# Tuning a minibinder against a short-chain dehydrogenase

The target is a short-chain dehydrogenase.

Target sequence: MDIKDSVALVTGGNRGIGEAFVRAFLAAGAAKVYVGARDPANAAHLVAEGQGKVVAVKLDVSDASTIEAAAAQCQDVTIVVNNAGQFSMQTLMKAPDLSAARGEMEVNYFGPLTMARAFAPILAKAGKSAIVNVLSAGGIVAVPGMGGYSPSKFAARAMSTCLRAELLPQGTNVVALIVGSVDTRMASHVEGFKETPATIAEAGLKAIKREADEVDTDFMAIDVRANLARDPKGLEVSMRRSLLGERVTTGR

Starting binder: MKRPLKIDTRGMSPEERAELIEEVVIHFAMMRRPEDFDISVKGDSPEIAEDFLRELLRRIAEALAP

Here is the predicted structure of the unmutated complex.
Amino acid sequence: MDIKDSVALVTGGNRGIGEAFVRAFLAAGAAKVYVGARDPANAAHLVAEGQGKVVAVKLDVSDASTIEAAAAQCQDVTIVVNNAGQFSMQTLMKAPDLSAARGEMEVNYFGPLTMARAFAPILAKAGKSAIVNVLSAGGIVAVPGMGGYSPSKFAARAMSTCLRAELLPQGTNVVALIVGSVDTRMASHVEGFKETPATIAEAGLKAIKREADEVDTDFMAIDVRANLARDPKGLEVSMRRSLLGERVTTGR
Amino acid sequence: MKRPLKIDTRGMSPEERAELIEEVVIHFAMMRRPEDFDISVKGDSPEIAEDFLRELLRRIAEALAP
């Protein structure tokens, strides 16, 4: 699918990886980019640099009414990037209640599903169209320290596979991006683990053009997938160390 | 080709440094490829930086043991 003259909608498009997608679409010749943000004012910098091609849209993927309003406004969309995400870093058993885990499912799983249901008729008009789901290495290997985030990304990956089959007849390709760069609270103290948002977005655009099913966007995602294939049980045991504040002894 | 991993512990309490070690160890447990990185540490003193690095490397090796 060609990016030139496409019309993209990016959820959570006002910062981070989402912002990098907006810039990458413009650089690749997209005709228009809708920036979905909970508060459209937070996309003003992208609107200012977009040379008339960037439109801010109120869009909270946990609020179905904003999704319906966005679908009514954005009738020319040919590419949807589900980038909005929530990561609360609360483990399943130590969380004070289920609100973190429920919120992660709402944003990371039900959000992209609601988006797909609302935009599928719009995407069908394009002849060729795409949905891109920004997923995680924590969605192909269970990471106990991530709590409900890891399950929500597993669910979103399975959903991507199901939607790919259902939307194939209408010409909508569903791309799963496996991002290994995990947001952490240590970012101010550690340099070198993360790839740039631009690198992630470039991998996403390449996947759209190649009509790929699932792509590892960075070296961390590639390494996790390789380890999963080579030693799945060993990787699972190693992931127990993701439990912050507890030590899991593997023996001496 | 090794990738640089730069860790700055200046201004951190001993407890904060211990927490940072755990967070870095988690990333290596996910990747299982510590040999791909050149790790350097800054601390409030050379002794603090060396102690941090020694403990970090010990914890990475422990995390990746069979």

Every structure and binding effect here is computed rather than measured.

## Step 1

Q: Is the binder with Glu22 to Gln predicted to be stronger or weaker than the starting design, our incumbent?

A: Neither, about on par. Glu22, in the first helix, has no steady partner. Gln hydrogen-bonds to the backbone of target Ser242 and rests on Leu244, but binder Arg32 loses its salt bridge to target Asp231. Gains and losses may cancel, and the incumbent stays.

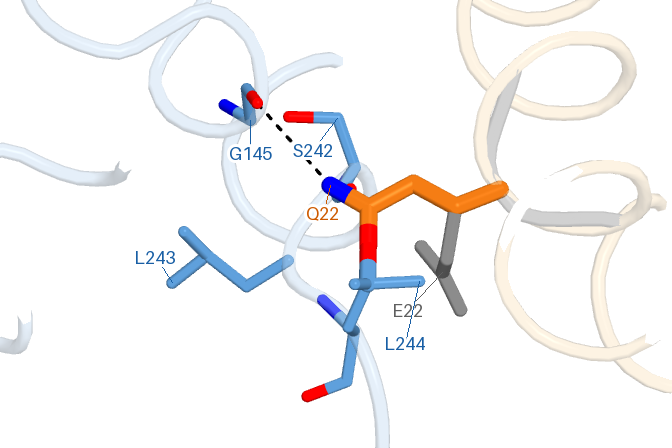
Glu22 to Gln near target Ser242 and Leu244, with the old side chain gray, the new one orange and target residues blue. Each close-up shows one of several predicted models, with close polar atoms joined by dashes; the text goes by what most predictions agree on, which may be fewer bonds.

## Step 2

Q: Do Leu5 to Lys, Glu22 to Gln and Ala63 to Leu together improve, impair or maintain predicted binding?

A: They likely impair it, and are dropped. No reliable pose emerges. In the incumbent, Leu5 on the first strand lies against target Val190, Gly192 and Phe193. A charge may suit that greasy patch poorly, though added bulk at binder position 63, against target Arg241, could also matter.

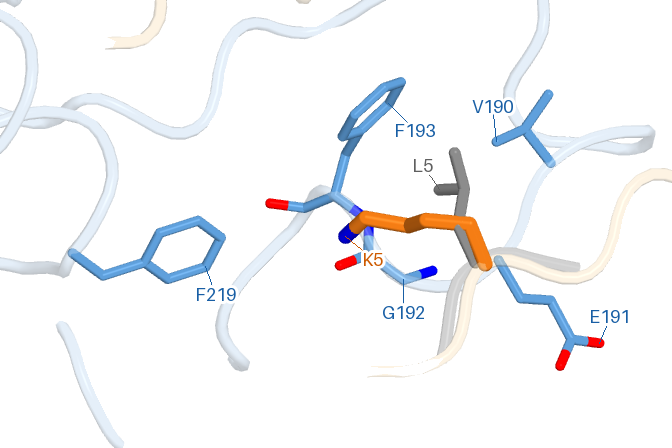
Leu5 to Lys, overlaid on the earlier pose beside target Val190, Gly192 and Phe193.

## Step 3

Q: Which label fits Leu5 to Gln, Met30 to Leu and Arg33 to His: beneficial, detrimental or neutral?

A: Detrimental, by prediction, so the incumbent stays. The variant's placement is uncertain. Binder position 5 again turns polar, while Met30, which rests on target Met239, becomes branched. Arg33 only grazes target Asp223. Blame cannot be assigned.

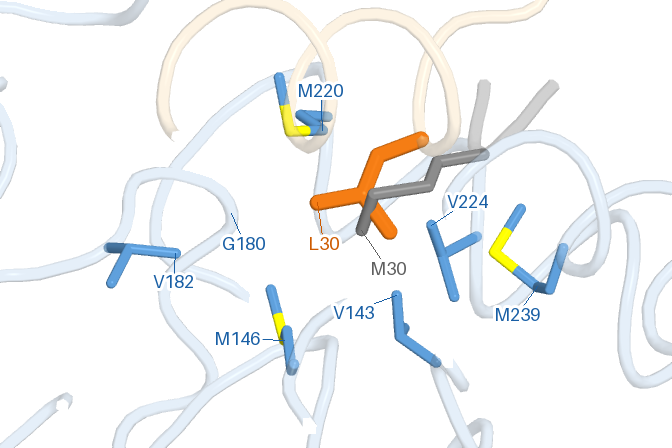
Met30 to Leu among target Val143, Met220, Val224 and Met239.

## Step 4

Q: Would Arg3 to Gly, His27 to Glu and Ala63 to Glu make binding weaker or stronger?

A: Weaker, the prediction says, with no dependable pose, and the set is discarded. Gly cannot reproduce Arg3's salt bridge to target Glu195 or its packing on Phe219. Glu27 brings a charge where His meets target Phe193 and Met220. Either could be costly.

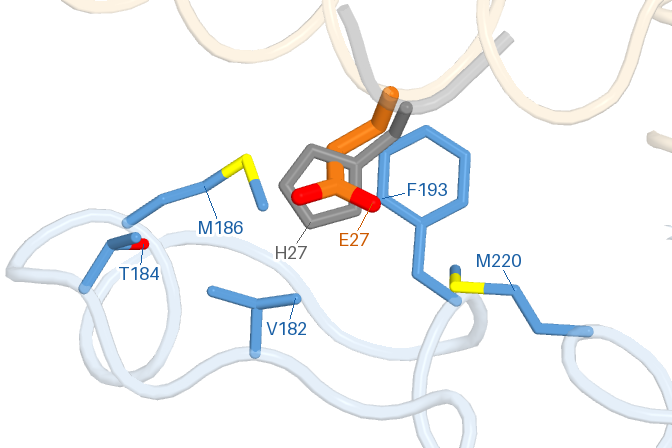
His27 to Glu near target Met186, Phe193 and Met220.

## Step 5

Q: If you tried Pro4 to Leu, Asp8 to Asn and Leu20 to Arg, what would you anticipate?

A: A predicted decline, leaving the incumbent in place. The complex cannot be modelled with confidence. Binder Pro4 hardly meets the target, and Asp8 bonds to target His189 through backbone atoms. Leu20, nestled against target Met186 and His189, is a plausible suspect because Arg puts a charge there.

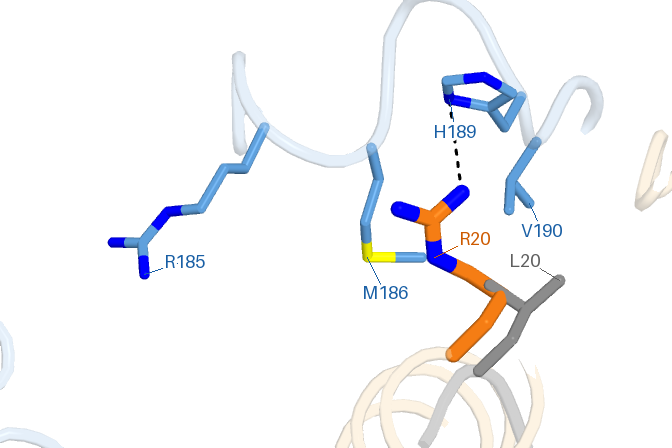
Leu20 to Arg beside target Arg185, Met186, His189 and Val190.

## Step 6

Q: Is the variant with Met12 to Trp, Val25 to Thr and Pro66 to Leu a stronger or weaker binder?

A: Weaker, as modelled, and it is set aside without a trustworthy pose. Binder Met12 leans from a loop onto target His189, where Trp may be too bulky. Val25 and Pro66 contribute little contact, but their replacements are not cleared.

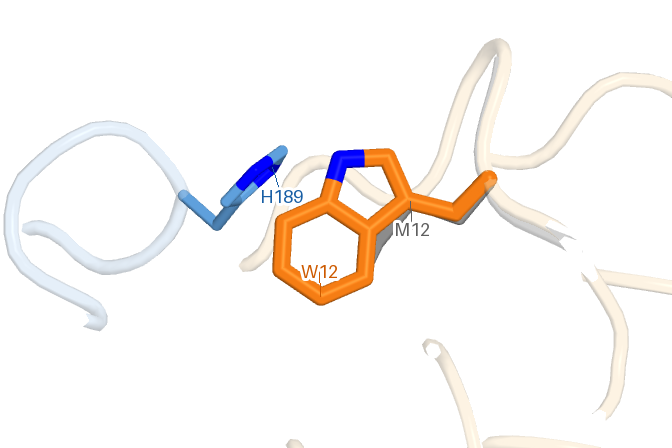
Met12 to Trp, overlaid on the earlier pose next to target His189.

## Step 7

Q: Does Met31 to Ile improve, impair or maintain binding?

A: It is predicted to maintain it, so the incumbent stays. At the end of the first helix, Met31 touches target Phe193 and Met220. Ile trades Phe193 for Asp223 and keeps the backbone hydrogen bond to target Asn227, apparently an even exchange.

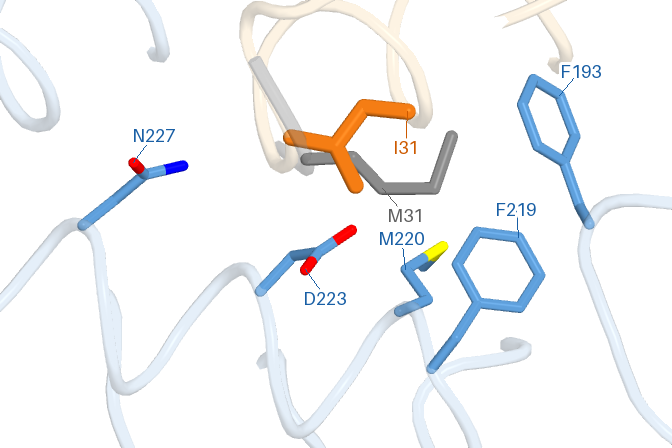
Met31 to Ile among target Phe193, Met220, Asp223 and Asn227.

## Step 8

Q: Is Glu62 to Leu beneficial, detrimental or neutral?

A: Neutral in the prediction, and it is not kept. Glu62, in the second helix, only brushes target Arg241 and Thr250, and Leu only brushes Arg241. So marginal a contact probably has little to lose.

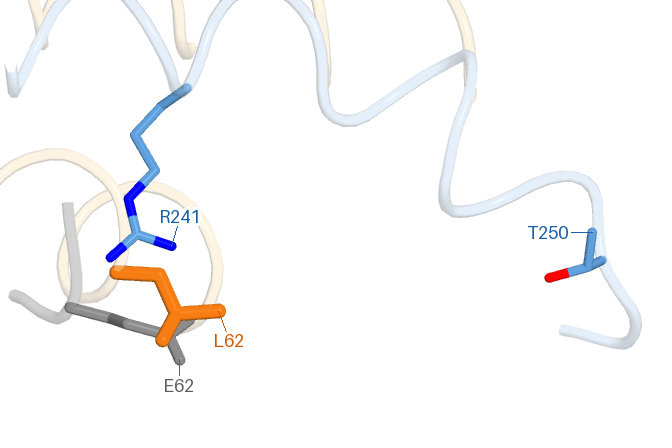
Glu62 to Leu near target Arg241 and Thr250.

## Step 9

Q: Would the Leu5 to Tyr variant bind more weakly or more strongly?

A: Probably neither; the predictions are roughly equal and the incumbent holds. Tyr keeps Leu's contacts with target Val190 and Phe193 but gives up Gly192. The patch seems to accept a ring without rewarding it.

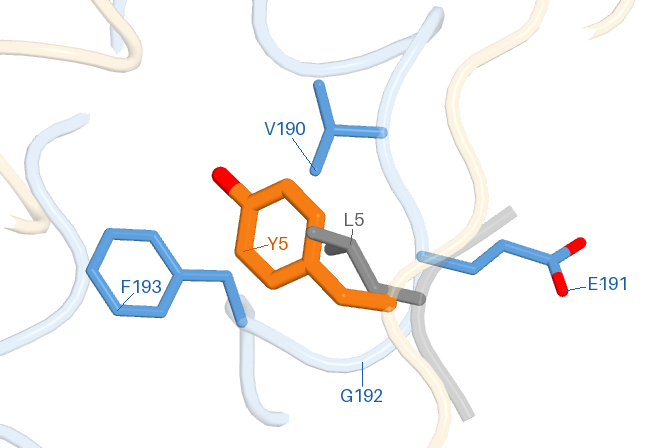
Leu5 to Tyr against target Val190, Gly192 and Phe193.

## Step 10

Q: What would you anticipate from Arg3 to Trp, Leu20 to Tyr and Arg33 to Lys?

A: A steep predicted decline, so none is kept. No credible pose is found. Trp cannot pair with target Glu195 as Arg3 does, and Tyr may crowd Leu20's spot against target Met186 and His189. Their effects cannot be separated from that of Lys33.

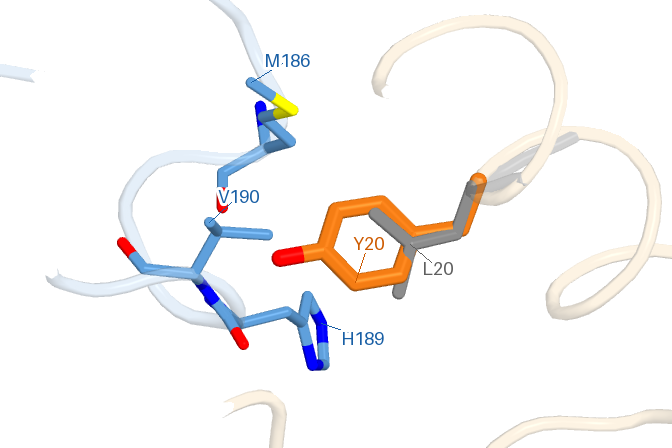
Leu20 to Tyr, overlaid on the earlier pose by target Met186, His189 and Val190.

## Step 11

Q: Do Leu5 to Ile, Met31 to Ile and Leu64 to Val give a stronger or weaker binder?

A: Far stronger, by prediction, and this becomes the incumbent. Ile5 keeps target Gly192 and Phe193 but releases Val190, Ile31 sits as in step 7, and Val64 newly skims target Ser238. Elsewhere, binder Glu23 gains a salt bridge to target Arg185, and binder Asp36 no longer sits close to the like charge of target Asp223.

Better electrostatics may contribute. Ile31 alone was neutral, so the gain seems to need at least one of its companions.

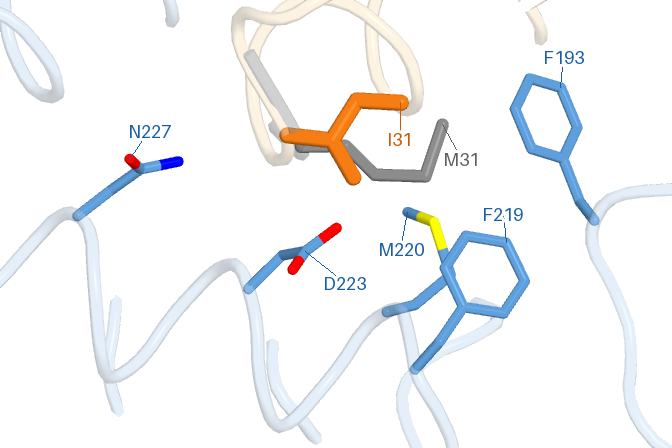
Met31 to Ile with target Phe193, Phe219, Met220, Asp223 and Asn227.

## Step 12

Q: Does His27 to Gln improve, impair or maintain binding?

A: It is predicted to impair it badly, and is rejected. His27, in the first helix, fits among target Val182, Met186, Phe193 and Met220. Gln retains only Phe193 and Met220, and binder Glu23 loses its bridge to target Arg185. In this design, the ring may be needed to cover Val182 and Met186.

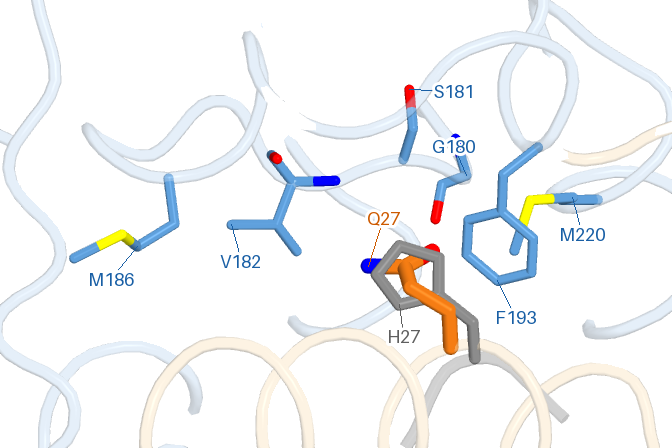
His27 to Gln among target Val182, Met186, Phe193 and Met220.

## Step 13

Q: Which label suits Leu20 to Phe: beneficial, detrimental or neutral?

A: Strongly detrimental, as computed, so Leu stays. It fits against target Met186, His189 and Val190, whereas Phe yields no convincing pose. Since Phe is also hydrophobic, size or shape is the likely problem, consistent with the earlier Arg and Tyr variants.

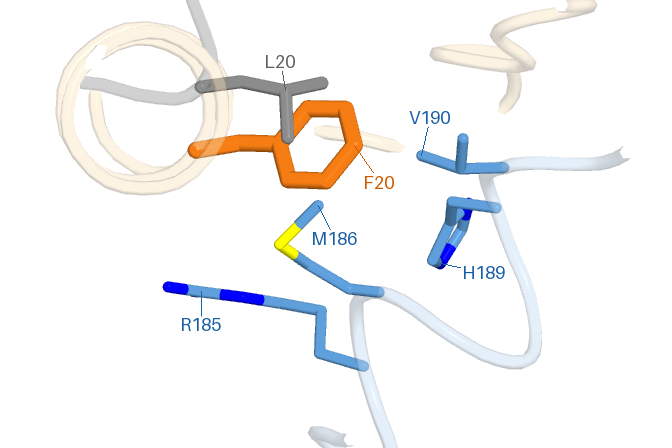
Leu20 to Phe beside target Met186, His189 and Val190.

## Step 14

Q: Would the Glu23 to Tyr variant bind more weakly or more strongly?

A: More strongly, the model suggests, and it becomes the incumbent. Glu23 pairs with target Arg185 and touches Met89 and Met186. Tyr instead lies across target Thr184, Met186, Ala187 and Val190 and hydrogen-bonds to the backbone of Val182, while binder His27 leaves Met186. Broad packing apparently outweighs the lost salt bridge.

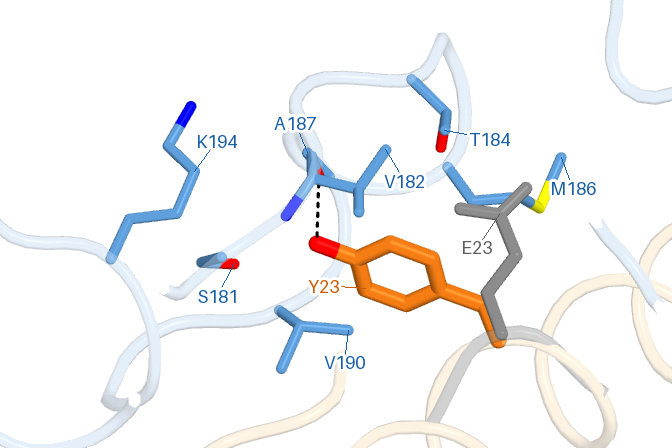
Glu23 to Tyr with target Val182, Thr184, Met186, Ala187 and Val190.

## Step 15

Q: If you tried Ile5 to Asn, Met12 to Thr and Arg59 to Phe, what would you anticipate?

A: A large predicted decline; the incumbent remains. The binder shifts on the target. Asn5 keeps target Phe193 but loses Gly192, and Thr12 scarcely reaches His189, where Met also covered Met186. Phe59 trades Arg's hydrogen bond to the target Ser242 backbone for packing on Leu244. Thinner hydrophobic cover may be part of the cost.

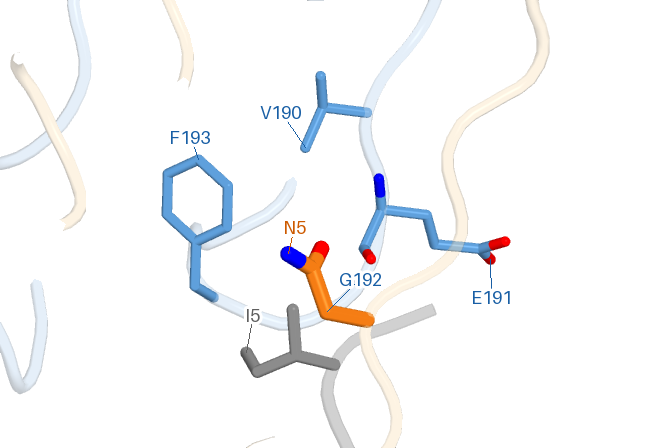
Ile5 to Asn near target Val190, Gly192 and Phe193.

## Step 16

Q: Is the variant with Asp8 to Glu, Arg33 to Lys and Glu62 to Arg stronger or weaker?

A: Much weaker, by prediction, and it is dropped. Glu8 preserves the backbone bonds to target His189, but Lys33 loses the salt bridge that Arg now makes with target Asp223. Position 62 swaps a hydrogen bond with target Arg241 for one with Gly245. Conservative replacements may still break a specific pairing, though none is isolated here.

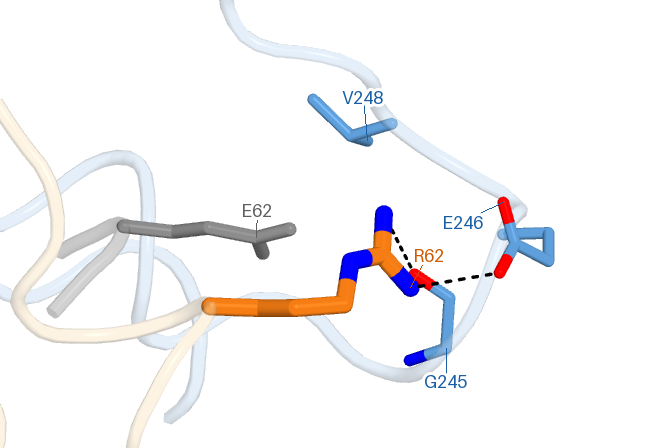
Glu62 to Arg beside target Gly245, Glu246 and Val248.

## Step 17

Q: Do Glu22 to Leu, His27 to Gln and Arg58 to Pro improve, impair or maintain binding?

A: They are predicted to improve it, and all are kept. Leu22 lightly meets target Ser242 and Leu243, where Glu had no steady partner, and position 58 remains out of contact. Gln27 holds target Phe193 and Met220 but loses His's hydrogen bond to Ser181. Binder Glu16 gains a salt bridge to target Arg185, while Tyr23 loses its bond to Val182.

Gln27 was costly in step 12, so context matters. Perhaps Tyr23 now covers target Met186 in its place, but the contacts do not clearly explain the gain.

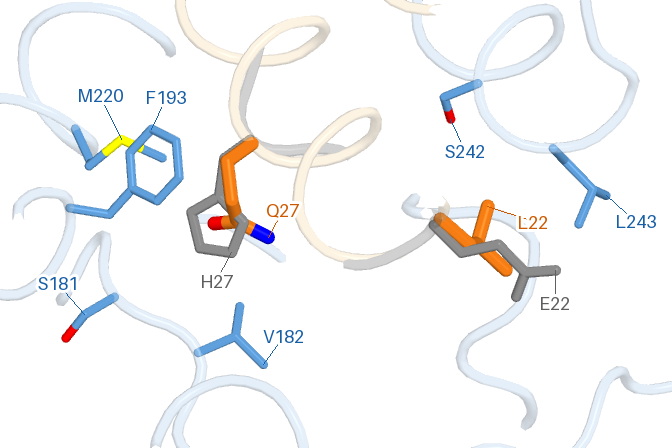
His27 to Gln and Glu22 to Leu with target Ser181, Phe193, Met220, Ser242 and Leu243.

## The resulting design

The best design carries the replacements from steps 11, 14 and 17. It is predicted to bind far better than the start, with a confidently modelled interface.

Final binder: MKRPIKIDTRGMSPEERAELILYVVIQFAMIRRPEDFDISVKGDSPEIAEDFLRELLPRIAEAVAP

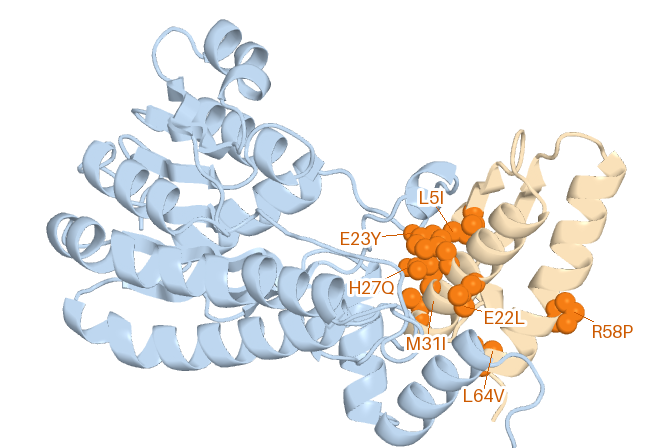
The final complex, with the target pale blue, the binder pale orange and the changed side chains as orange spheres.

## What this target wants

The predictions favor hydrophobic cover of target Met186, Val190, Phe193 and Met220. On the binder, that means a nonpolar residue such as Ile at position 5, Leu at 20, Tyr at 23, and packing from Met12, Val24, Phe28, Met30 and Ile31. Position 27 also meets Phe193 and Met220, with His or, in the final context, Gln.

Around this core, the modelled binder pairs its backbone at Lys6 and Asp8 with target Glu191 and His189. Binder Arg3, Arg32 and Arg33 meet target Glu195, Asp231 and Asp223, respectively. Binder Glu16 and Glu19 meet target Arg185, and binder Glu62 meets target Arg241.

The predictions argue most directly against Phe at binder position 20, and against Gln27 without its later companions. With less certainty, since they appear only in combinations, they disfavor polar or charged residues at 5, other long or bulky side chains at 20, and losing Arg3, Met12 or Arg33.